The target was the flavin prenyltransferase UbiX.

Target sequence: MKKKIVVAITGASGAIYARLLLEKLSQLNDQIQEVAVVMSDNAKDVWRFELDNEDFSKYDYHFYAKNDFMAPFASGSARFDTMVIVPCSMGTLGRIAGGISDDLITRAADVILKERRKLILVARDTPLNLIHIRNMETVTEAGGIICPAIPSYYSKPKTIEELAMTVVNRVIDLIGLEHDSYRWSEE

Starting minibinder sequence: HRLSPGERSEAEEAALERAIADHQREAQHILRILAENGFSLRTVRLIFADAPNPNFYDEFEEEARALQ

All structures and effects reported here came from computational prediction, not from measurement.

## Design 1

Together, the binder swaps H23Q, E26V and N55S were expected to reduce affinity, so the starting design remained the running best. Q23 kept the histidine's contact with target P151. V26 still lay against target T126 but could not form the glutamate's salt bridge to R124, and the shorter S55 nearly lost contact with target Y154. Either loss could have contributed.

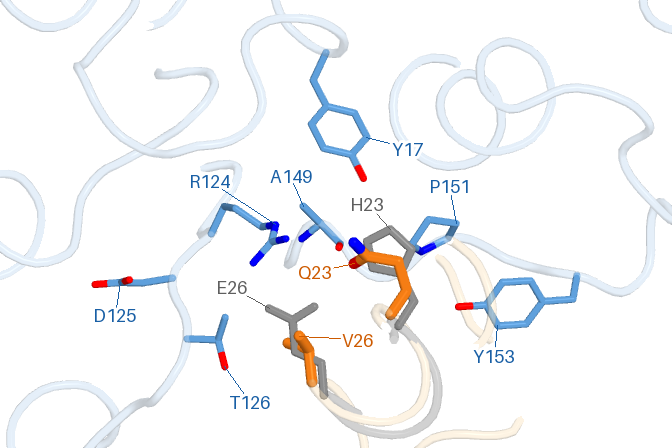
Binder swaps H23Q and E26V near target R124, T126 and P151, with old side chains in gray, new ones in orange and target residues in blue. Only one of the repeated predictions is pictured each time, with dashes for its possible hydrogen bonds; a bond that most other predictions lack is treated as absent in the text.

## Design 2

G6E with I30Y left predicted affinity about the same, and neither was kept. Binder loop position 6 had no stable target contact with either residue. In the binder's first helix, I30 had touched only target L128, whereas the larger tyrosine also reached M136, P148 and I150. Meanwhile, binder R8 lost its packing and backbone hydrogen bond with target K158, which may have offset that gain.

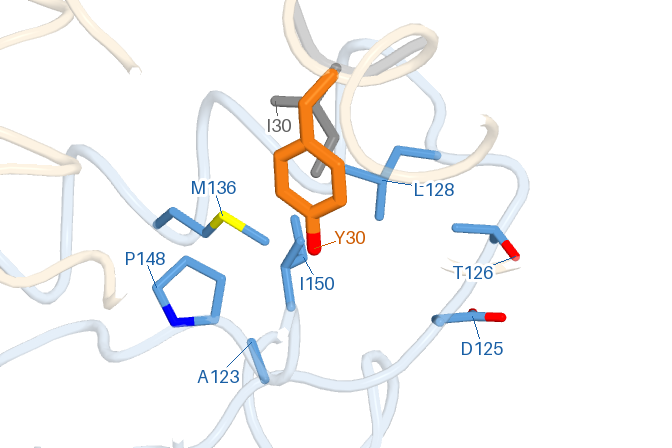
Binder swap I30Y with target L128, M136, P148 and I150.

## Design 3

The single swap D50A was expected to enhance affinity, and this design became the running best. In a binder loop, the aspartate had contacted target I145 and L174 and formed a salt bridge with R170. Alanine gave up the salt bridge and the I145 contact, but still met L174 and hydrogen-bonded to R170 through its backbone. The backbone of binder A49 now bonded to R170 too, and binder I33 reached target I133. Holding a carboxylate beside hydrophobic residues may have cost more than the salt bridge returned.

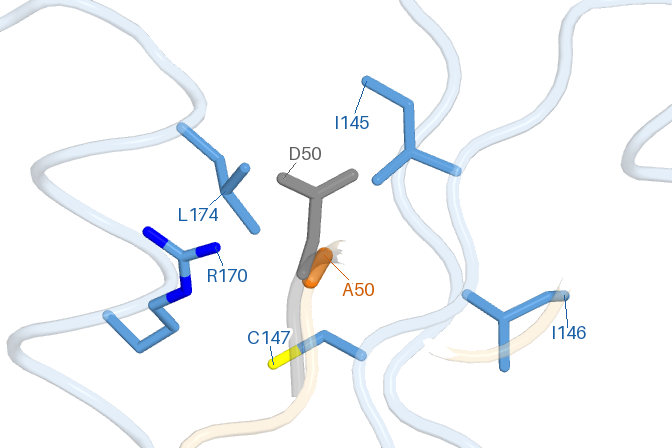
Binder swap D50A beside target I145, R170 and L174.

## Design 4

A further enhancement of affinity was predicted for A15E with A51M, and both were carried forward. Binder E15 rested against target I160, which alanine had only grazed. M51 preserved the contact with target P148 and extended to I150, while binder A50 gained target C147. Both longer side chains plausibly covered more hydrophobic surface, glutamate through its methylene groups, but their contributions were not separated.

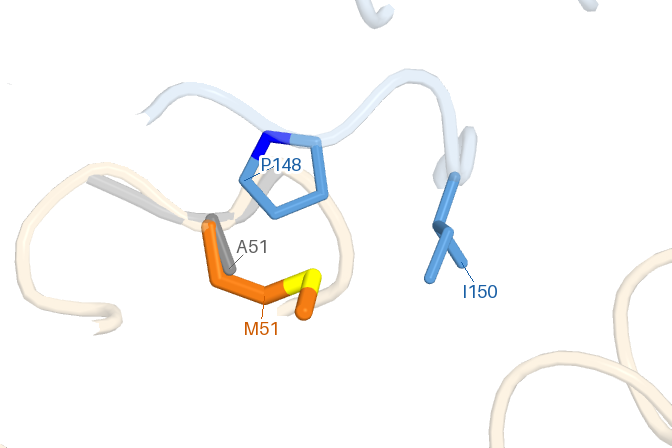
Binder swap A51M with target P148 and I150.

## Design 5

Combining L34D, M51G and N55I was expected to reduce affinity sharply, and design 4 remained the running best. Binder L34 had contacted target I133, M51 had met target P148 and I150, and N55 had met target Y154. The altered binder could not be placed reliably, so its contacts were unknown. A charge replacing a helical leucine, or a flexible glycine replacing methionine, could each have disrupted packing.

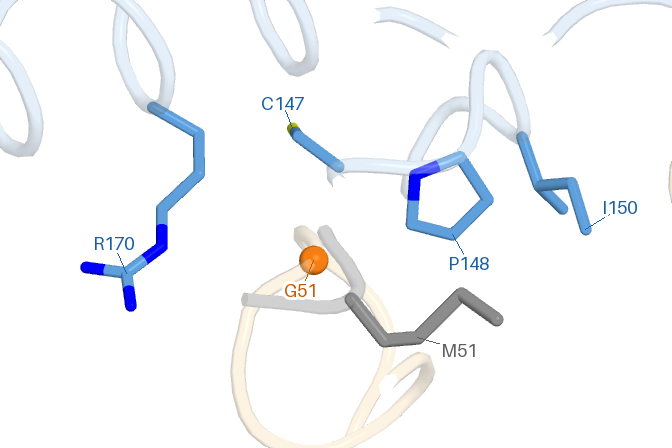
Binder swap M51G with target C147, P148, I150 and R170.

## Design 6

A27D and F48L brought a large reduction in expected affinity and were discarded. Binder A27 had just brushed target I150, and the aspartate formed a hydrogen bond with target Y153. In the binder's second helix, leucine scarcely reached target M136 and P148, against which the F48 ring had rested. Binder P54 gained target Y154, while binder P52 lost target C147. Lost aromatic packing and a charge near a hydrophobic patch were both plausible causes.

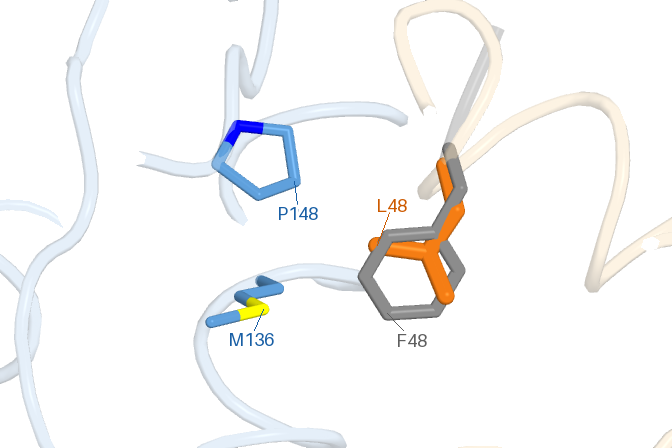
Binder swap F48L beside target M136 and P148.

## Design 7

With E26V and H29N, affinity was expected to hold roughly steady, and the running best stood. V26 lost the salt bridge to target R124, kept T126 and added I150. N29 reproduced the histidine's contacts with target P127 and L128, including the hydrogen bond to the L128 backbone. Binder H23, A27 and I33 gained contacts with target Y17, I150 and L128, respectively, while binder L34 left target I133. The salt bridge thus appeared replaceable, suggesting that its loss alone did not explain design 1.

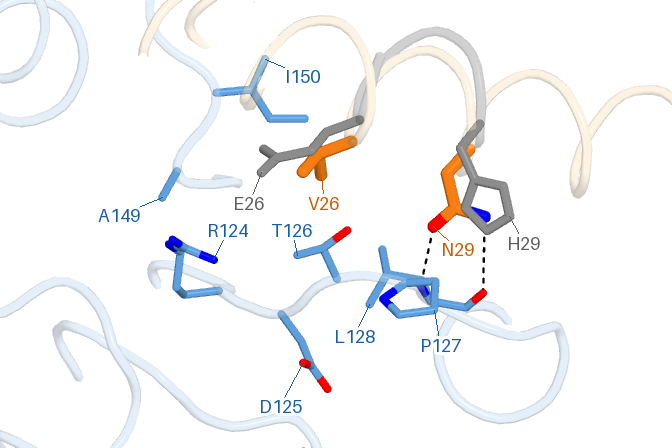
Binder swaps E26V and H29N with target R124, T126, P127, L128 and I150.

## Design 8

The pair R8L and M51A was expected to reduce affinity and was not adopted. Binder R8 had lain along target K158 and hydrogen-bonded to its backbone. The leucine side chain could not donate that bond and only skimmed K158 and T159. Alanine at binder position 51 retained target P148 but lost I150, although binder A27 gained contact with I150. Either swap could have accounted for the decline.

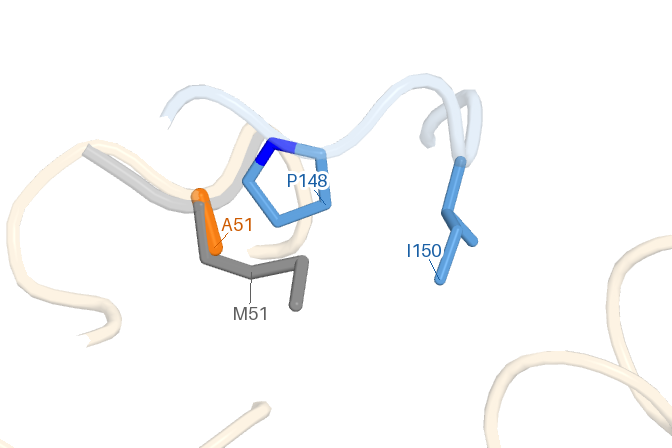
Binder swap M51A next to target P148 and I150.

## Design 9

E15A, A50N and M51A greatly reduced predicted affinity, leaving design 4 as the running best. The alanines undid that design's swaps, loosening the contact with target I160 and removing the methionine's contact with target I150. N50 touched target I145 and L174 and hydrogen-bonded to R170, but no longer met C147. Binder A49 lost its backbone bond to R170, and binder I33 lost target L130 and I133. Much of the contact gained in designs 3 and 4 was therefore gone, which probably explained the drop.

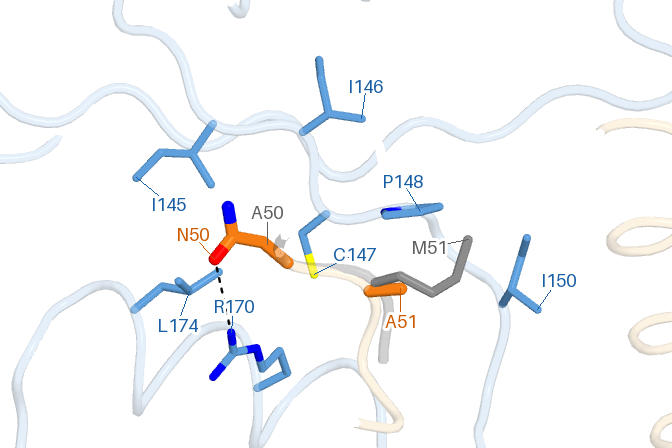
Binder swaps A50N and M51A with target I145, P148, I150, R170 and L174.

## Design 10

A steep reduction in affinity was expected from L16W, I20F and I47N, and none was retained. Binder L16 had fitted against target K158, T159, I160 and L163, I20 against target Y153 and L163, and I47 against target M136 and E137. No dependable arrangement of the new complex emerged. The aromatic rings may have been too bulky, or asparagine too polar to replace isoleucine.

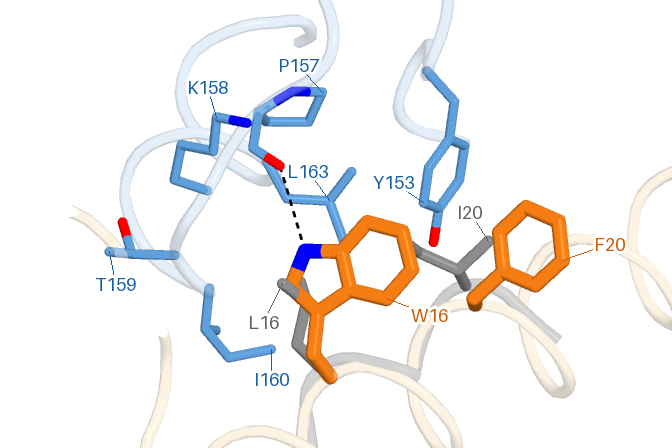
Binder swaps L16W and I20F with target Y153, K158, T159, I160 and L163.

## Design 11

L34K alone was expected to reduce affinity severely and was rejected. The leucine had contacted target I133, and with lysine the binder's position became uncertain. Both charged replacements tried here, aspartate in design 5 and now lysine, thus coincided with an unreliable complex. Because design 7 had lost the I133 contact without evident penalty, L34 may have mattered more for the binder's own hydrophobic packing.

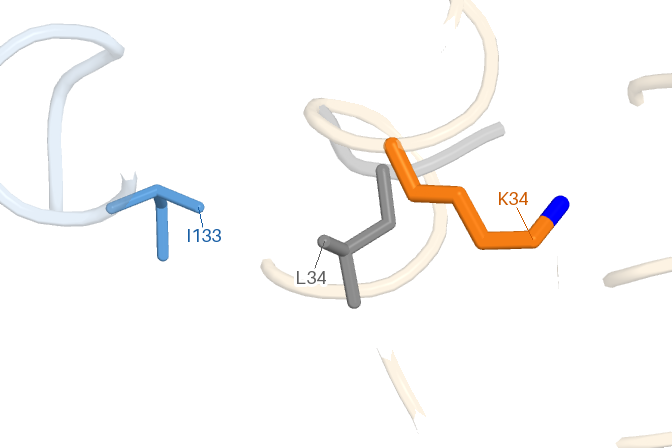
Binder swap L34K with target I133.

## Design 12

Q24E, A50H and N53I were together expected to enhance affinity, and all three entered the running best. E24 lay against target Y153, as glutamine had. H50 kept target L174 but lost C147 and the backbone hydrogen bond to R170. N53 had hydrogen-bonded to target Y153 and, backbone to backbone, to I150, whereas I53 made nonpolar contact with Y153.

Elsewhere, binder T43 gained target E137, and binder P52 gained target I150 and S152. Binder E26, L34 and A49 lost their respective links to target R124, I133 and R170. The added packing may have outweighed the lost polar bonds, although no single swap could be credited.

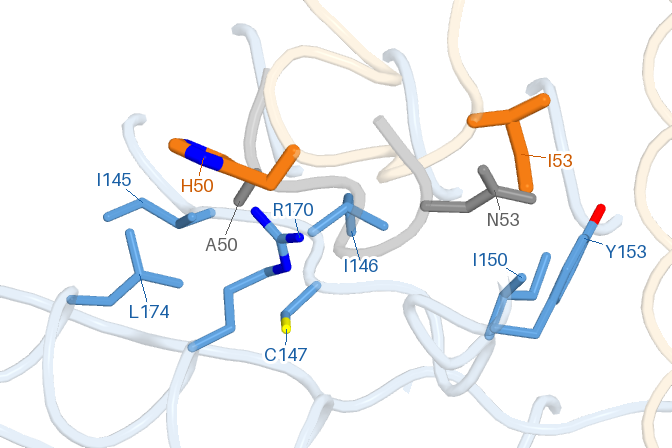
Binder swaps A50H and N53I with target C147, I150, Y153, R170 and L174.

## Design 13

No appreciable change in affinity was expected from L46R, so design 12 remained the running best. Leucine and arginine both made only glancing contact with target T140. This position in the binder's second helix seemed peripheral enough to accept a charge.

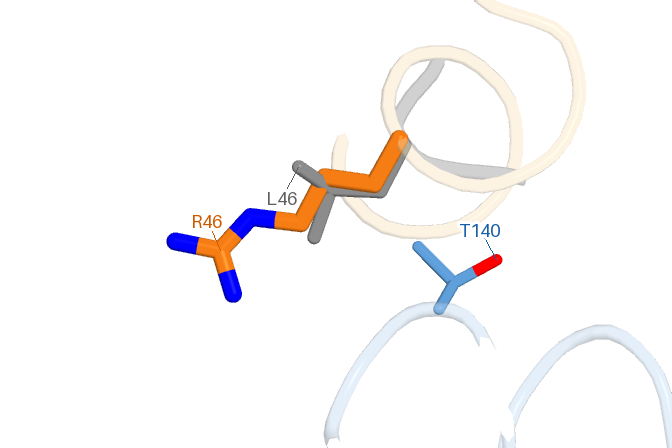
Binder swap L46R near target T140.

## Design 14

I47A was expected to reduce affinity substantially and was dropped. The isoleucine, in the binder's second helix, had sat against target M136 and E137, while alanine made only marginal contact with these and with I133 and I146. Binder R42 gained a salt bridge to target E141, T43 a hydrogen bond to target E137, and L46 a contact with target T140, while binder I33 lost target N129. The gains apparently could not replace the isoleucine's hydrophobic bulk, a reading also consistent with design 10.

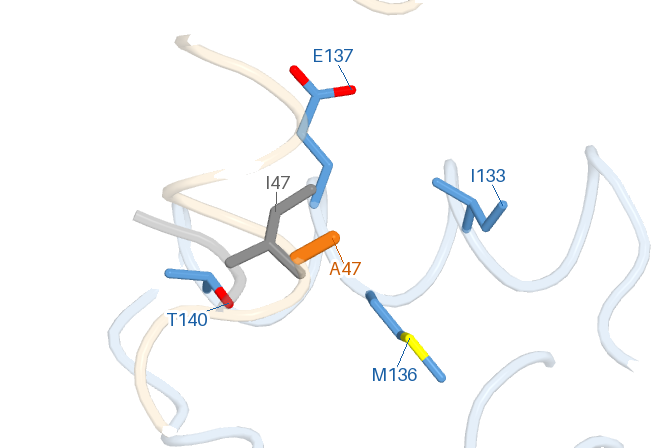
Binder swap I47A with target I133, M136, E137 and T140.

## Design 15

After H29E, predicted affinity was essentially unchanged, and the swap was not kept. The histidine had touched target P127 and hydrogen-bonded to the L128 backbone, whereas glutamate simply rested against L128. Binder E26 regained its salt bridge to target R124, and binder I33 gained target L128, possibly compensating for the lost bond.

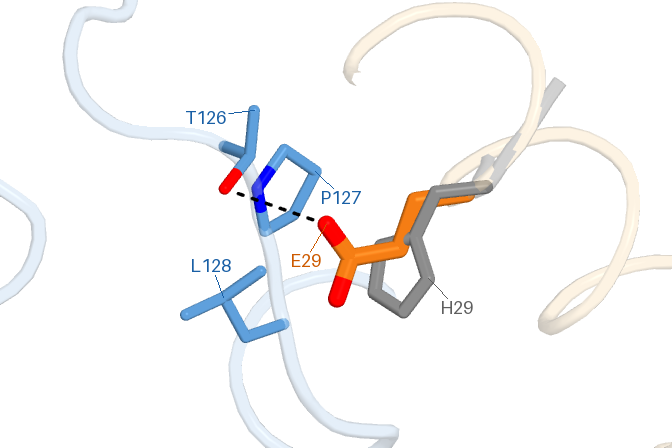
Binder swap H29E with target T126, P127 and L128.

## The overall best design

Design 12 was the best overall and was expected to have greatly enhanced affinity relative to the start. It carried the net swaps A15E, Q24E, D50H, A51M and N53I.

Final sequence: HRLSPGERSEAEEAELERAIADHEREAQHILRILAENGFSLRTVRLIFAHMPIPNFYDEFEEEARALQ

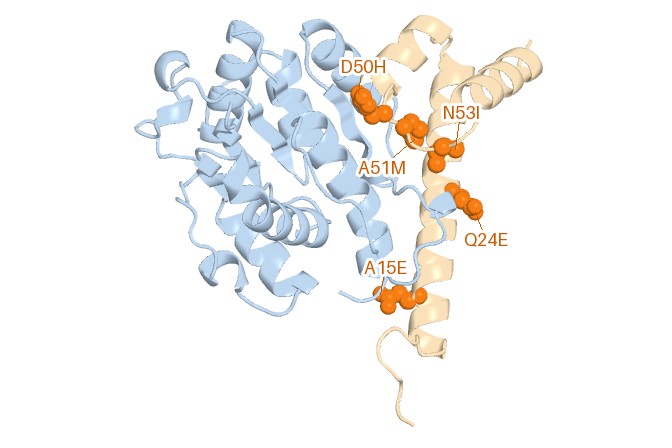
The whole final complex, with the target in pale blue, the binder in pale orange and side chains that differ from the start as orange spheres.

## What the predictions favored

The predictions favored hydrophobic side chains that fitted the target's largely nonpolar surface. Single swaps gave the clearest evidence: bulky binder I47 against target M136 and E137, leucine at binder position 34, and alanine over aspartate at binder position 50 beside target L174, where histidine was also accommodated. Combined swaps suggested, less directly, an aromatic F48 against target M136, a long M51 across target P148 and I150, I53 against target Y153, and aliphatic L16 and I20 around target L163. Binder R8 and E15 supplied long side chains that reached target K158 and I160.

Binder positions 29 and 46 tolerated substitution, and salt bridges to target R124 and R170 appeared dispensable. The predictions disfavored a charge at binder position 34 and a small side chain at 47. Subject to the uncertainty of combined swaps, they also argued against a polar residue at 47, aromatic rings at 16 and 20, aspartate at 27, and smaller side chains at 48 and 51.